Student: What is the target, and where does the binder sit?

Tutor: It is ribosome-binding factor A from the Patescibacteria group, possibly just one domain. The site spans helical surfaces and a neighbouring loop, with many acidic side chains. All structures and outcomes here are computed, not measured.

Student: The target sequence is MFSRIDRLNELLKREIGEILLKEEDFDRDILVTITEVDVSGDLSEAKVFVSVMPANRRQEIMRSLNSDIYEIQKMLDRKLNIKKVPKIIFYEEKRVEEAGRIEELISKIHKDDS

The binder is a nanobody, numbered sequentially along its chain, and starts as QVQLVESGGGSVQAGGSLRLSCAASGVTSGIYRMGWFRQAPGKQREFVAAIRLKRDSIYYADSVKGRFTITRDNAKNTMYLQMDSLKPEDTAVYYCNAKQKRPGGPLQDYWGQGTQVTVSS

The predicted pose of the binder on its target:
């Protein structure tokens, strides 16, 4: 069993989520969630997938996160007790939209079962 | 609706000091982060320093830590960047930045026009 990368993914997901909750001042009706962290094989970088609801605020939120990325990285570096913290990169998460389309398609299939 | 005006740039010899100012005016309630960025010719804009106002947390880029000091004058809505032990590598246009979030409004990101800092060897 190899779980070092899996453990780091989960640690980063938790710690970045906490940083965003404490330090970013988003509207109460905007839900910003870290859905996945994908650390590179050489541990130098981490893709951080961010879900933003509602979708029409996504670009605004992503711009804000990217403009804060150096500060967020420094907060993460201070919070973690490891020698080298991967460089984080924020990406949009769109799987919620895709899941909704799949559910719509499944609903159509069930209607036709009759 | 926030205006940022930088001042204090100029030319100095290596080892010298400069103090930049960034004055914020207009509708300033809801500003939660102020910072300094810089851009050297042919390079991307890079982070220098920031202060987050909720907890007065201060962050520096590694390249300036120990040499630059960010401070605020709450009464004047003014942020300062004291730059000591300046190096030719610090030569750039320095930009002030502010982030604002007002209830019910979008996140707003404001930039000044920049002030030139030139450090001669």
């Amino acid at each position: 069993m190899f779980s070092r990368i899996d453990r780091l993914n989960e640690l980063l997901k938790r710690e970045i989520g906490e940083i965003l909750l404490k330090e970013e001042d988003f509207d109460r009706d905007i839900l910003v969630t870290i859905t996945e962290v994908d650390v590179s094989g050489d541990l130098s970088e981490a893709k951080v997938f961010v879900s933003v609801m509602p979708a029409n605020r996504r670009q605004e939120i992503m711009r804000s996160l990217n403009s804060d990325i150096y500060e967020i990285q420094k907060m993460l570096d201070r919070k973690l007790n490891i020698k080298k913290v991967p460089k984080i990169i924020f990406y949009e998460e769109k799987r919620v939209e895709e899941a909704g389309r799949i559910e719509e398609l499944i609903s159509k299939i069930h209607k036709d079962d009759s | 609706q926030v205006q940022l005006v930088e001042s204090g740039g100029g030319s100095v010899q290596a080892g010298g000091s400069l103090r930049l100012s960034c004055a914020a005016s207009g509708v300033t309630s809801g500003i939660y982060r102020m910072g300094w960025f810089r851009q050297a010719p042919g390079k991307q804009r890079e982070f220098v320093a920031a202060i987050r106002l909720k907890r007065d947390s201060i962050y520096y880029a590694d390249s300036v830590k120990g040499r630059f000091t960010i401070t605020r004058d709450n009464a004047k809505n003014t942020m300062y960047l004291q730059m000591d032990s300046l190096k030719p590598e610090d030569t750039a246009v320095y930009y002030c930045n502010a982030k604002q979030k007002r209830p019910g409004g979008p996140l707003q990101d404001y930039w000044g026009q920049g002030t030139q800092v030139t450090v001669s060897s």

What does the replacement K99Y in CDR3 do?

Tutor: It is expected to hurt badly. The binder's Lys99 hydrogen-bonds to the target's Ser64 and Ser67 and forms a salt bridge with Asp68. Tyrosine is bulky and uncharged, which probably suits this polar spot poorly, and no reliable pose emerges.

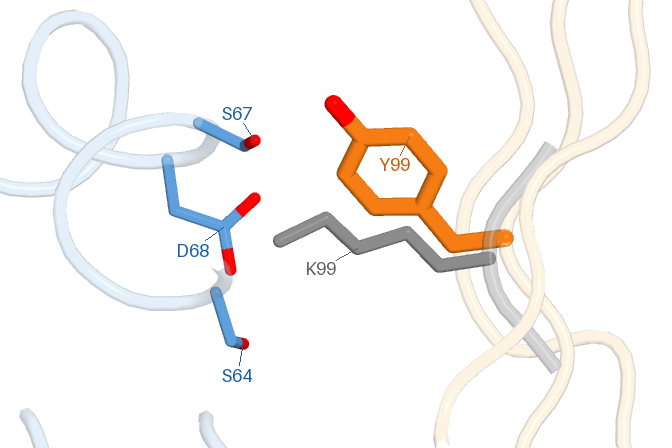
K99Y beside target Ser64, Ser67 and Asp68, with the old side chain gray, the new one orange and target residues blue. Each close-up shows one of several predicted models, with close polar atoms joined by dashes; the text goes by what most predictions agree on, which may be fewer bonds.

Student: And R33K in CDR1?

Tutor: That is expected to hurt. The binder's Arg33 pairs with the target's Asp68 and Glu71, whereas lysine leaves the pose uncertain. The charge remains, so arginine's reach and broad guanidinium group may matter.

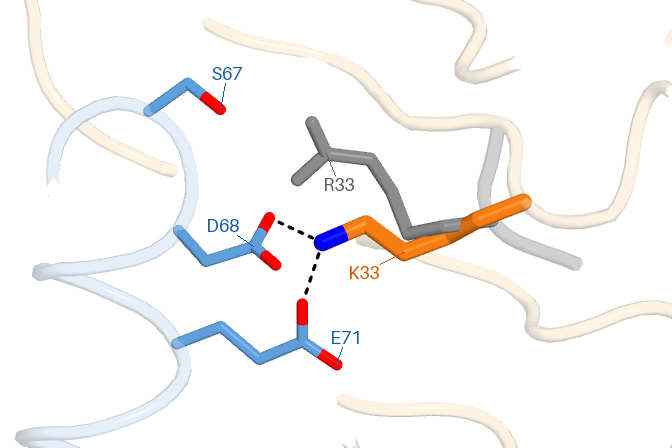
R33K near target Ser67, Asp68 and Glu71.

Student: What about R55G in CDR2?

Tutor: It is expected to make little difference. A salt bridge to the target's Glu23 disappears, as does the packing of binder Arg33 against target Glu71. Both seem dispensable here, but without a gain the working design stays.

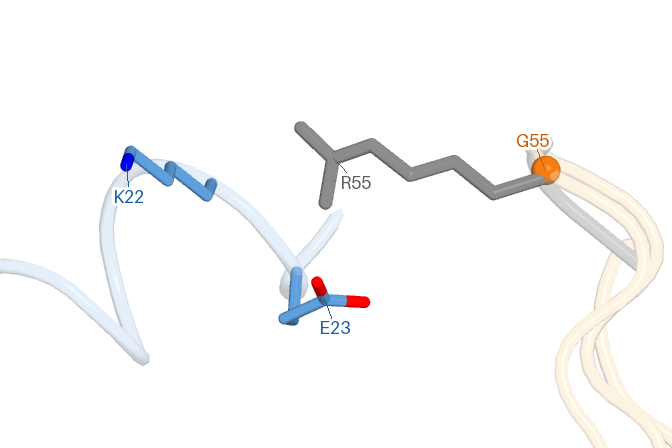
R55G near target Lys22 and Glu23.

Student: How does R33L fare?

Tutor: Expect it to hurt severely. Leucine cannot form salt bridges with the target's Asp68 and Glu71, and the binder finds no convincing placement.

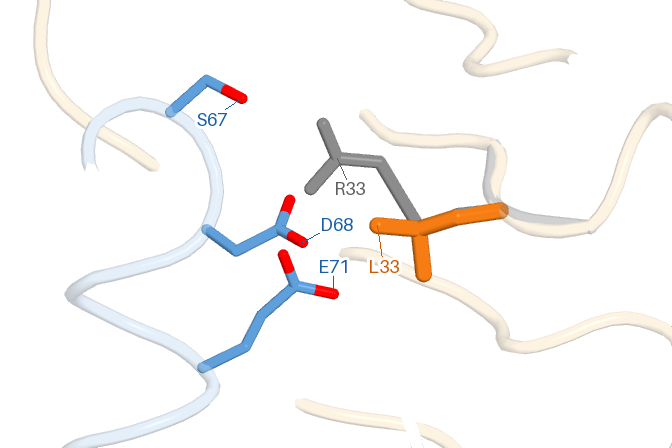
R33L laid onto the earlier design's pose, with target Ser67, Asp68 and Glu71.

Student: And A50G in CDR2?

Tutor: It is expected to hurt. The binder's Ala50 rests against the target's Glu71, and with glycine the pose becomes doubtful. Losing the methyl group may leave a gap or loosen the backbone.

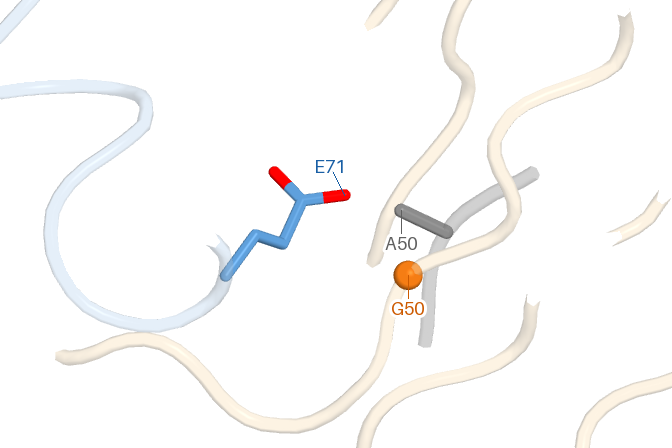
A50G beside target Glu71.

Student: What happens with R52L, also in CDR2?

Tutor: This is expected to hurt a great deal. The binder's Arg52 pairs with the target's Glu24, Asp68 and Glu71, hydrogen-bonds to the Glu23 backbone and touches Met75. Leucine gives no dependable pose, perhaps because it is shorter and its side chain donates no hydrogen bond.

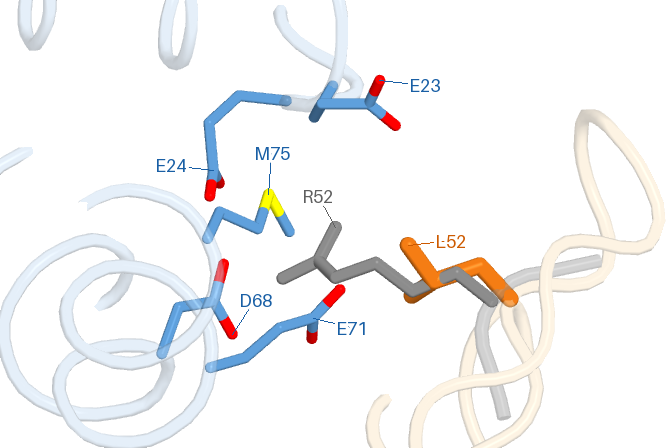
R52L among target Glu23, Glu24, Asp68, Glu71 and Met75.

Student: And R33T?

Tutor: It too is expected to hurt badly, with no settled pose. Threonine is polar, but probably too short and lacking the charge to hold the target's Asp68 and Glu71.

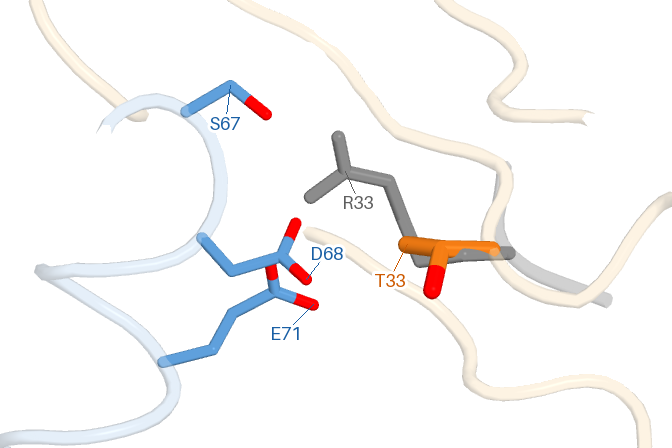
R33T laid onto the earlier design's pose, with target Ser67, Asp68 and Glu71.

Student: What does G105A do in CDR3?

Tutor: The expected effect is negligible. Glycine only brushes the target's Asp27 and Arg57, and alanine brushes just Asp27, so little is at stake.

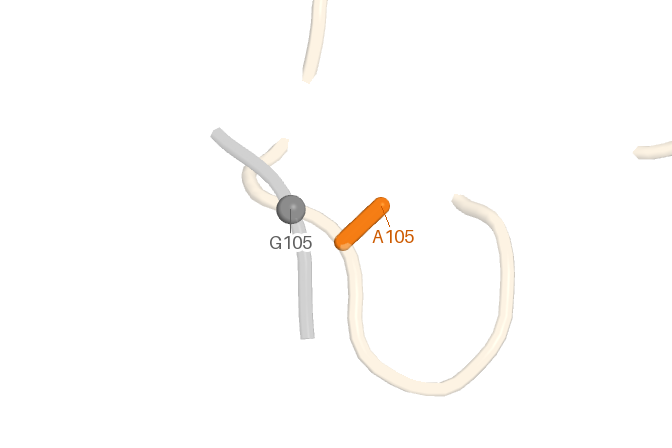
G105A, with no target residue close enough to draw.

Student: And L107I, in the same loop?

Tutor: It is expected to help. Isoleucine keeps the packing against the target's Phe26 and the backbone hydrogen bond to Glu60, while trading packing on Glu60 for Ser64. Its branching may fit this patch better. The working design now carries L107I.

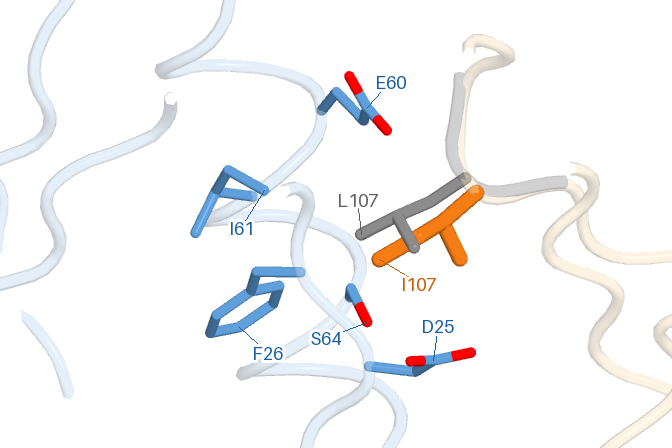
L107I near target Asp25, Phe26, Glu60, Ile61 and Ser64.

Student: How about R52W?

Tutor: Here it is expected to hurt. Tryptophan lies against the target's Glu24, Asp68 and Glu71 and hydrogen-bonds to Glu71. That apparently fails to repay the lost salt bridges and the contacts with target Glu23 and Met75. Binder Lys99 also stops packing against target Asp68.

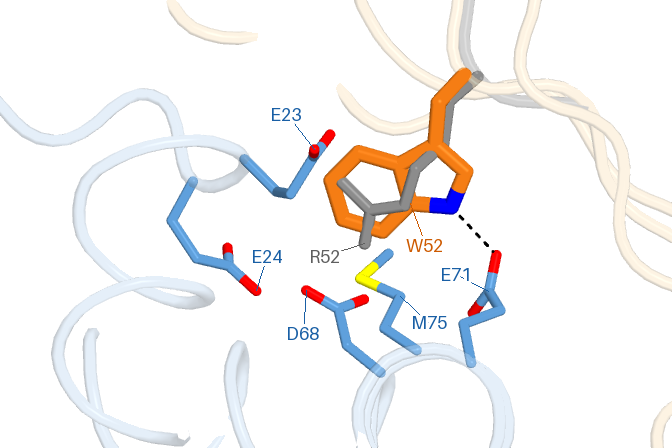
R52W among target Glu23, Glu24, Asp68, Glu71 and Met75.

Student: And I107V?

Tutor: That is expected to hurt. Valine retains the backbone bond to the target's Glu60 but no longer packs against Phe26 or Ser64. Being one carbon smaller, it seems to fall short.

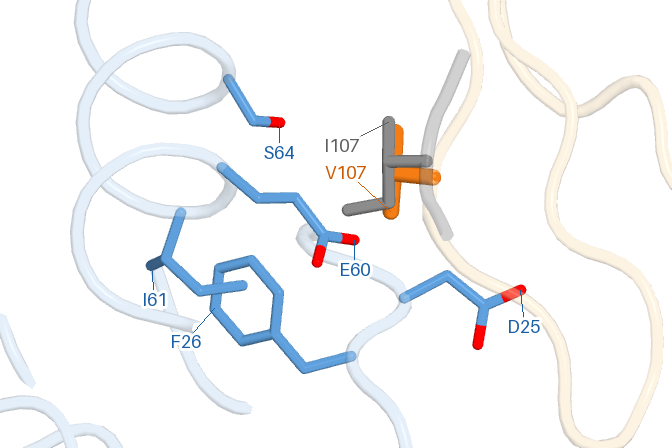
I107V near target Asp25, Phe26, Glu60, Ile61 and Ser64.

Student: What of G104Q in CDR3?

Tutor: Things are expected to stay about level. Either residue merely grazes the target's Asp27, so the added side chain finds no real partner.

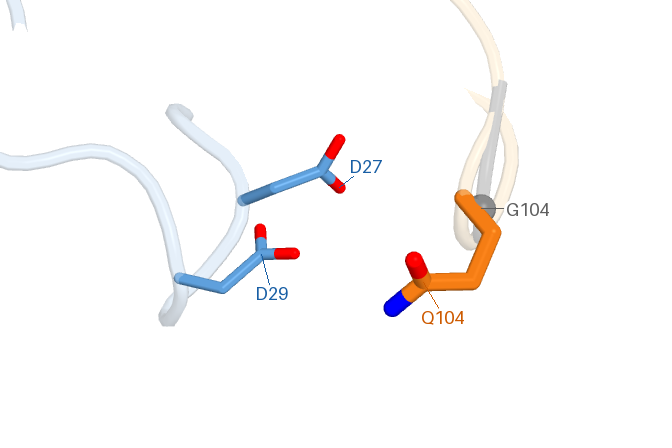
G104Q near target Asp27 and Asp29.

Student: And Y32H in CDR1?

Tutor: This one is expected to help, though the contacts do not explain why. Tyrosine packs against the target's Asp25, while histidine has no lasting partner. Binder Lys99 and Lys101 also lose their packing on target Asp68 and Asp25, respectively. Y32H joins L107I in the working design.

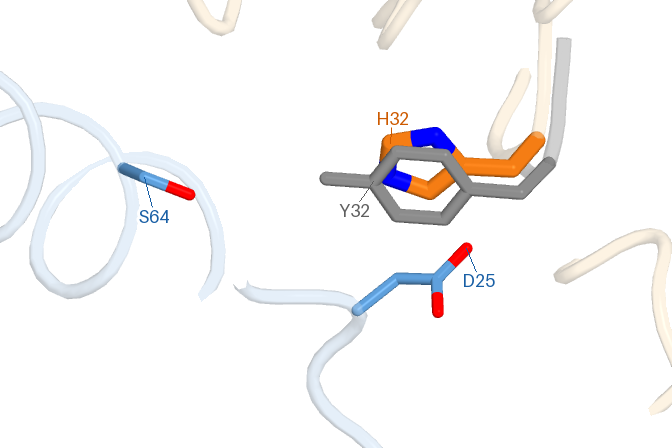
Y32H near target Asp25 and Ser64.

Student: What does K99R do?

Tutor: It is expected to hurt. Arginine keeps the bonds to the target's Ser64, Ser67 and Asp68 and even adds packing on Ser64, so the contacts give no clear cause. Taken with the tyrosine trial, this hints that the spot prefers lysine's compact tip.

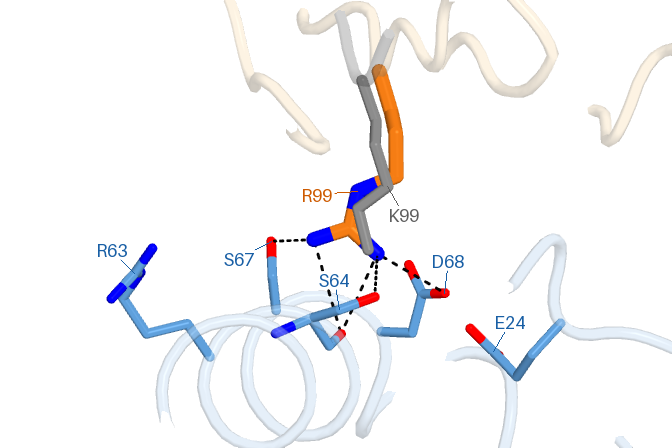
K99R near target Glu24, Arg63, Ser64, Ser67 and Asp68.

Student: And R52W on this working design?

Tutor: Now it is expected to help. Tryptophan again gives up arginine's salt bridges and hydrogen-bonds to the target's Glu71, but its packing extends across Glu23, Glu24, Asp68, Glu71 and Met75. Binder His32 gains a hydrogen bond to the target's Glu23 backbone and packs against Glu24, and binder Lys54 bonds to the target's Lys22 backbone. Meanwhile, binder Arg33 stops packing on target Glu71, and binder Lys101 loses its salt bridge to target Asp27.

Only Y32H separates this from the earlier R52W trial, so the smaller histidine may let the large ring settle. The working design takes R52W.

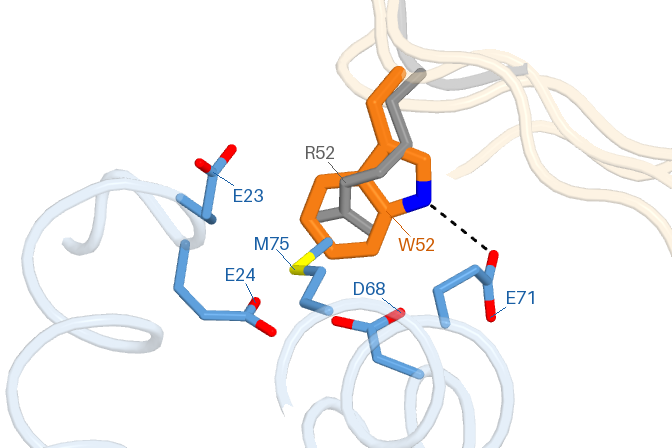
R52W with target Glu23, Glu24, Asp68, Glu71 and Met75.

Student: How does R55E fare?

Tutor: It is expected to hurt sharply. The binder's Arg55 bonds to the target's Lys22 backbone and pairs with Glu23, and glutamate leaves no trustworthy pose. Since glycine was tolerated earlier, repulsion from target Glu23 is a likelier cause than the missing salt bridge.

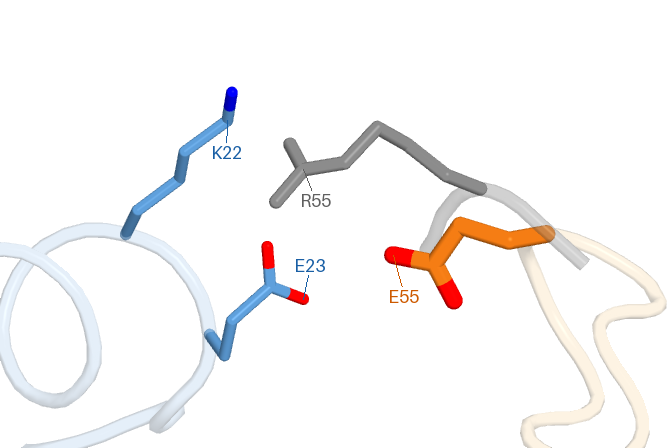
R55E near target Lys22 and Glu23.

Student: And D109V in CDR3?

Tutor: Expect it to hurt greatly. The binder's Asp109 has no stable target partner, and valine just skims the target's Ser67, yet other contacts shift. Binder His32 loses its hold on target Glu23 and Glu24, and binder Trp52 also leaves Glu24. Binder Lys99 gains a salt bridge to target Glu24 and packing on Asp68, while binder Lys101 pairs again with target Asp27. The aspartate may help organise the binder's own loops.

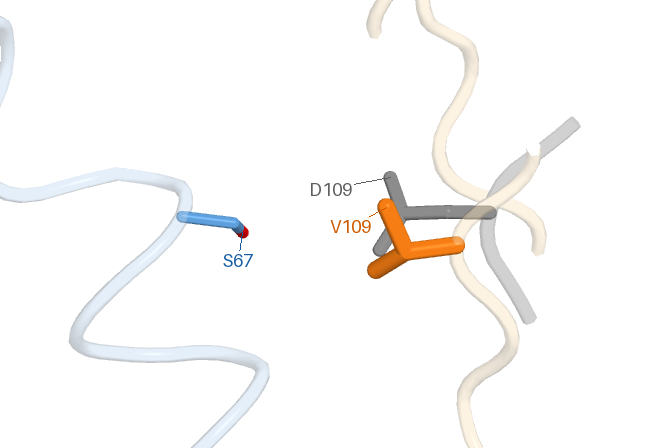
D109V near target Ser67.

Student: What about R102L in that loop?

Tutor: No real change is expected. Arginine and leucine alike make only glancing contact with the target's Asp27, so this charge seems to contribute little.

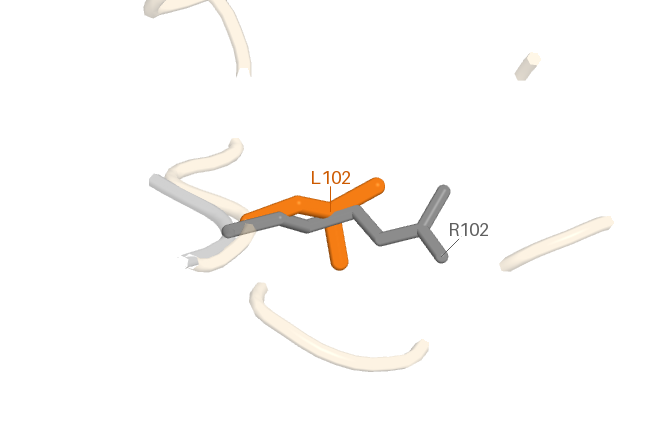
R102L, with no target residue close enough to draw.

Student: And P103L?

Tutor: That is expected to hurt heavily. The binder's Pro103 hardly reaches the target's Asp27, yet leucine leaves the pose unresolved. Proline's rigid ring may hold CDR3 in shape.

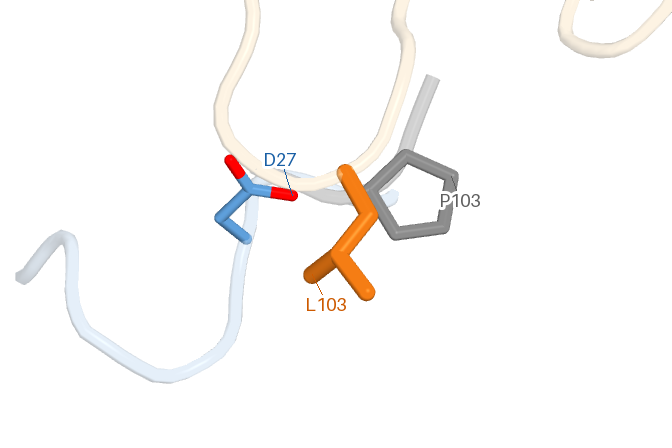
P103L laid onto the earlier design's pose, with target Asp27.

Student: Which design comes out best overall?

Tutor: The one carrying Y32H+R52W+L107I. It is predicted to be far better than the start, with moderate confidence in its interface, though whether it really binds is unknown. Its sequence is QVQLVESGGGSVQAGGSLRLSCAASGVTSGIHRMGWFRQAPGKQREFVAAIWLKRDSIYYADSVKGRFTITRDNAKNTMYLQMDSLKPEDTAVYYCNAKQKRPGGPIQDYWGQGTQVTVSS

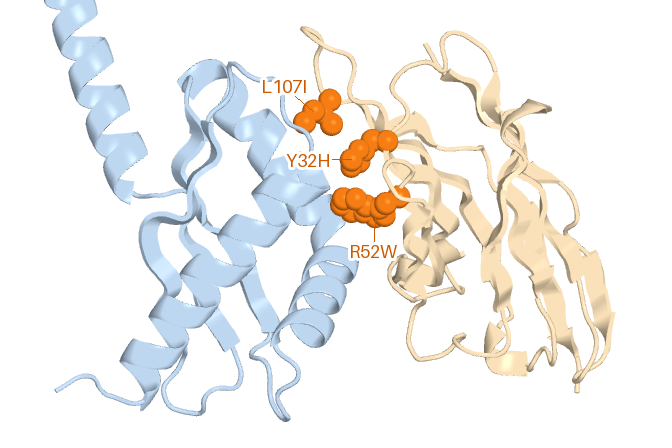
The final complex, with the target pale blue, the binder pale orange and side chains differing from the start as orange spheres.

Student: So what does this target want from a binder?

Tutor: The predictions favor particular positive side chains at its acidic centre: binder Arg33 facing target Asp68 and Glu71, and binder Lys99 facing target Ser64, Ser67 and Asp68. Even exchanging arginine and lysine is disfavored at both. They favor tryptophan at binder position 52, spread between target Glu23 and Met75, provided histidine occupies binder position 32. Isoleucine suits binder position 107, against target Phe26, Glu60 and Ser64.

Binder Phe47, Tyr59 and Asp62 also meet the target helix from Tyr70 to Arg78, though no trial varies them. Binder positions 102, 104 and 105 tolerate the replacements tried.

The predictions argue against a negative charge at binder position 55, leucine at 52, and shrinking Ala50 or Ile107. They also favor keeping the binder's Pro103 and Asp109, which scarcely meet the target but may support the residues that do.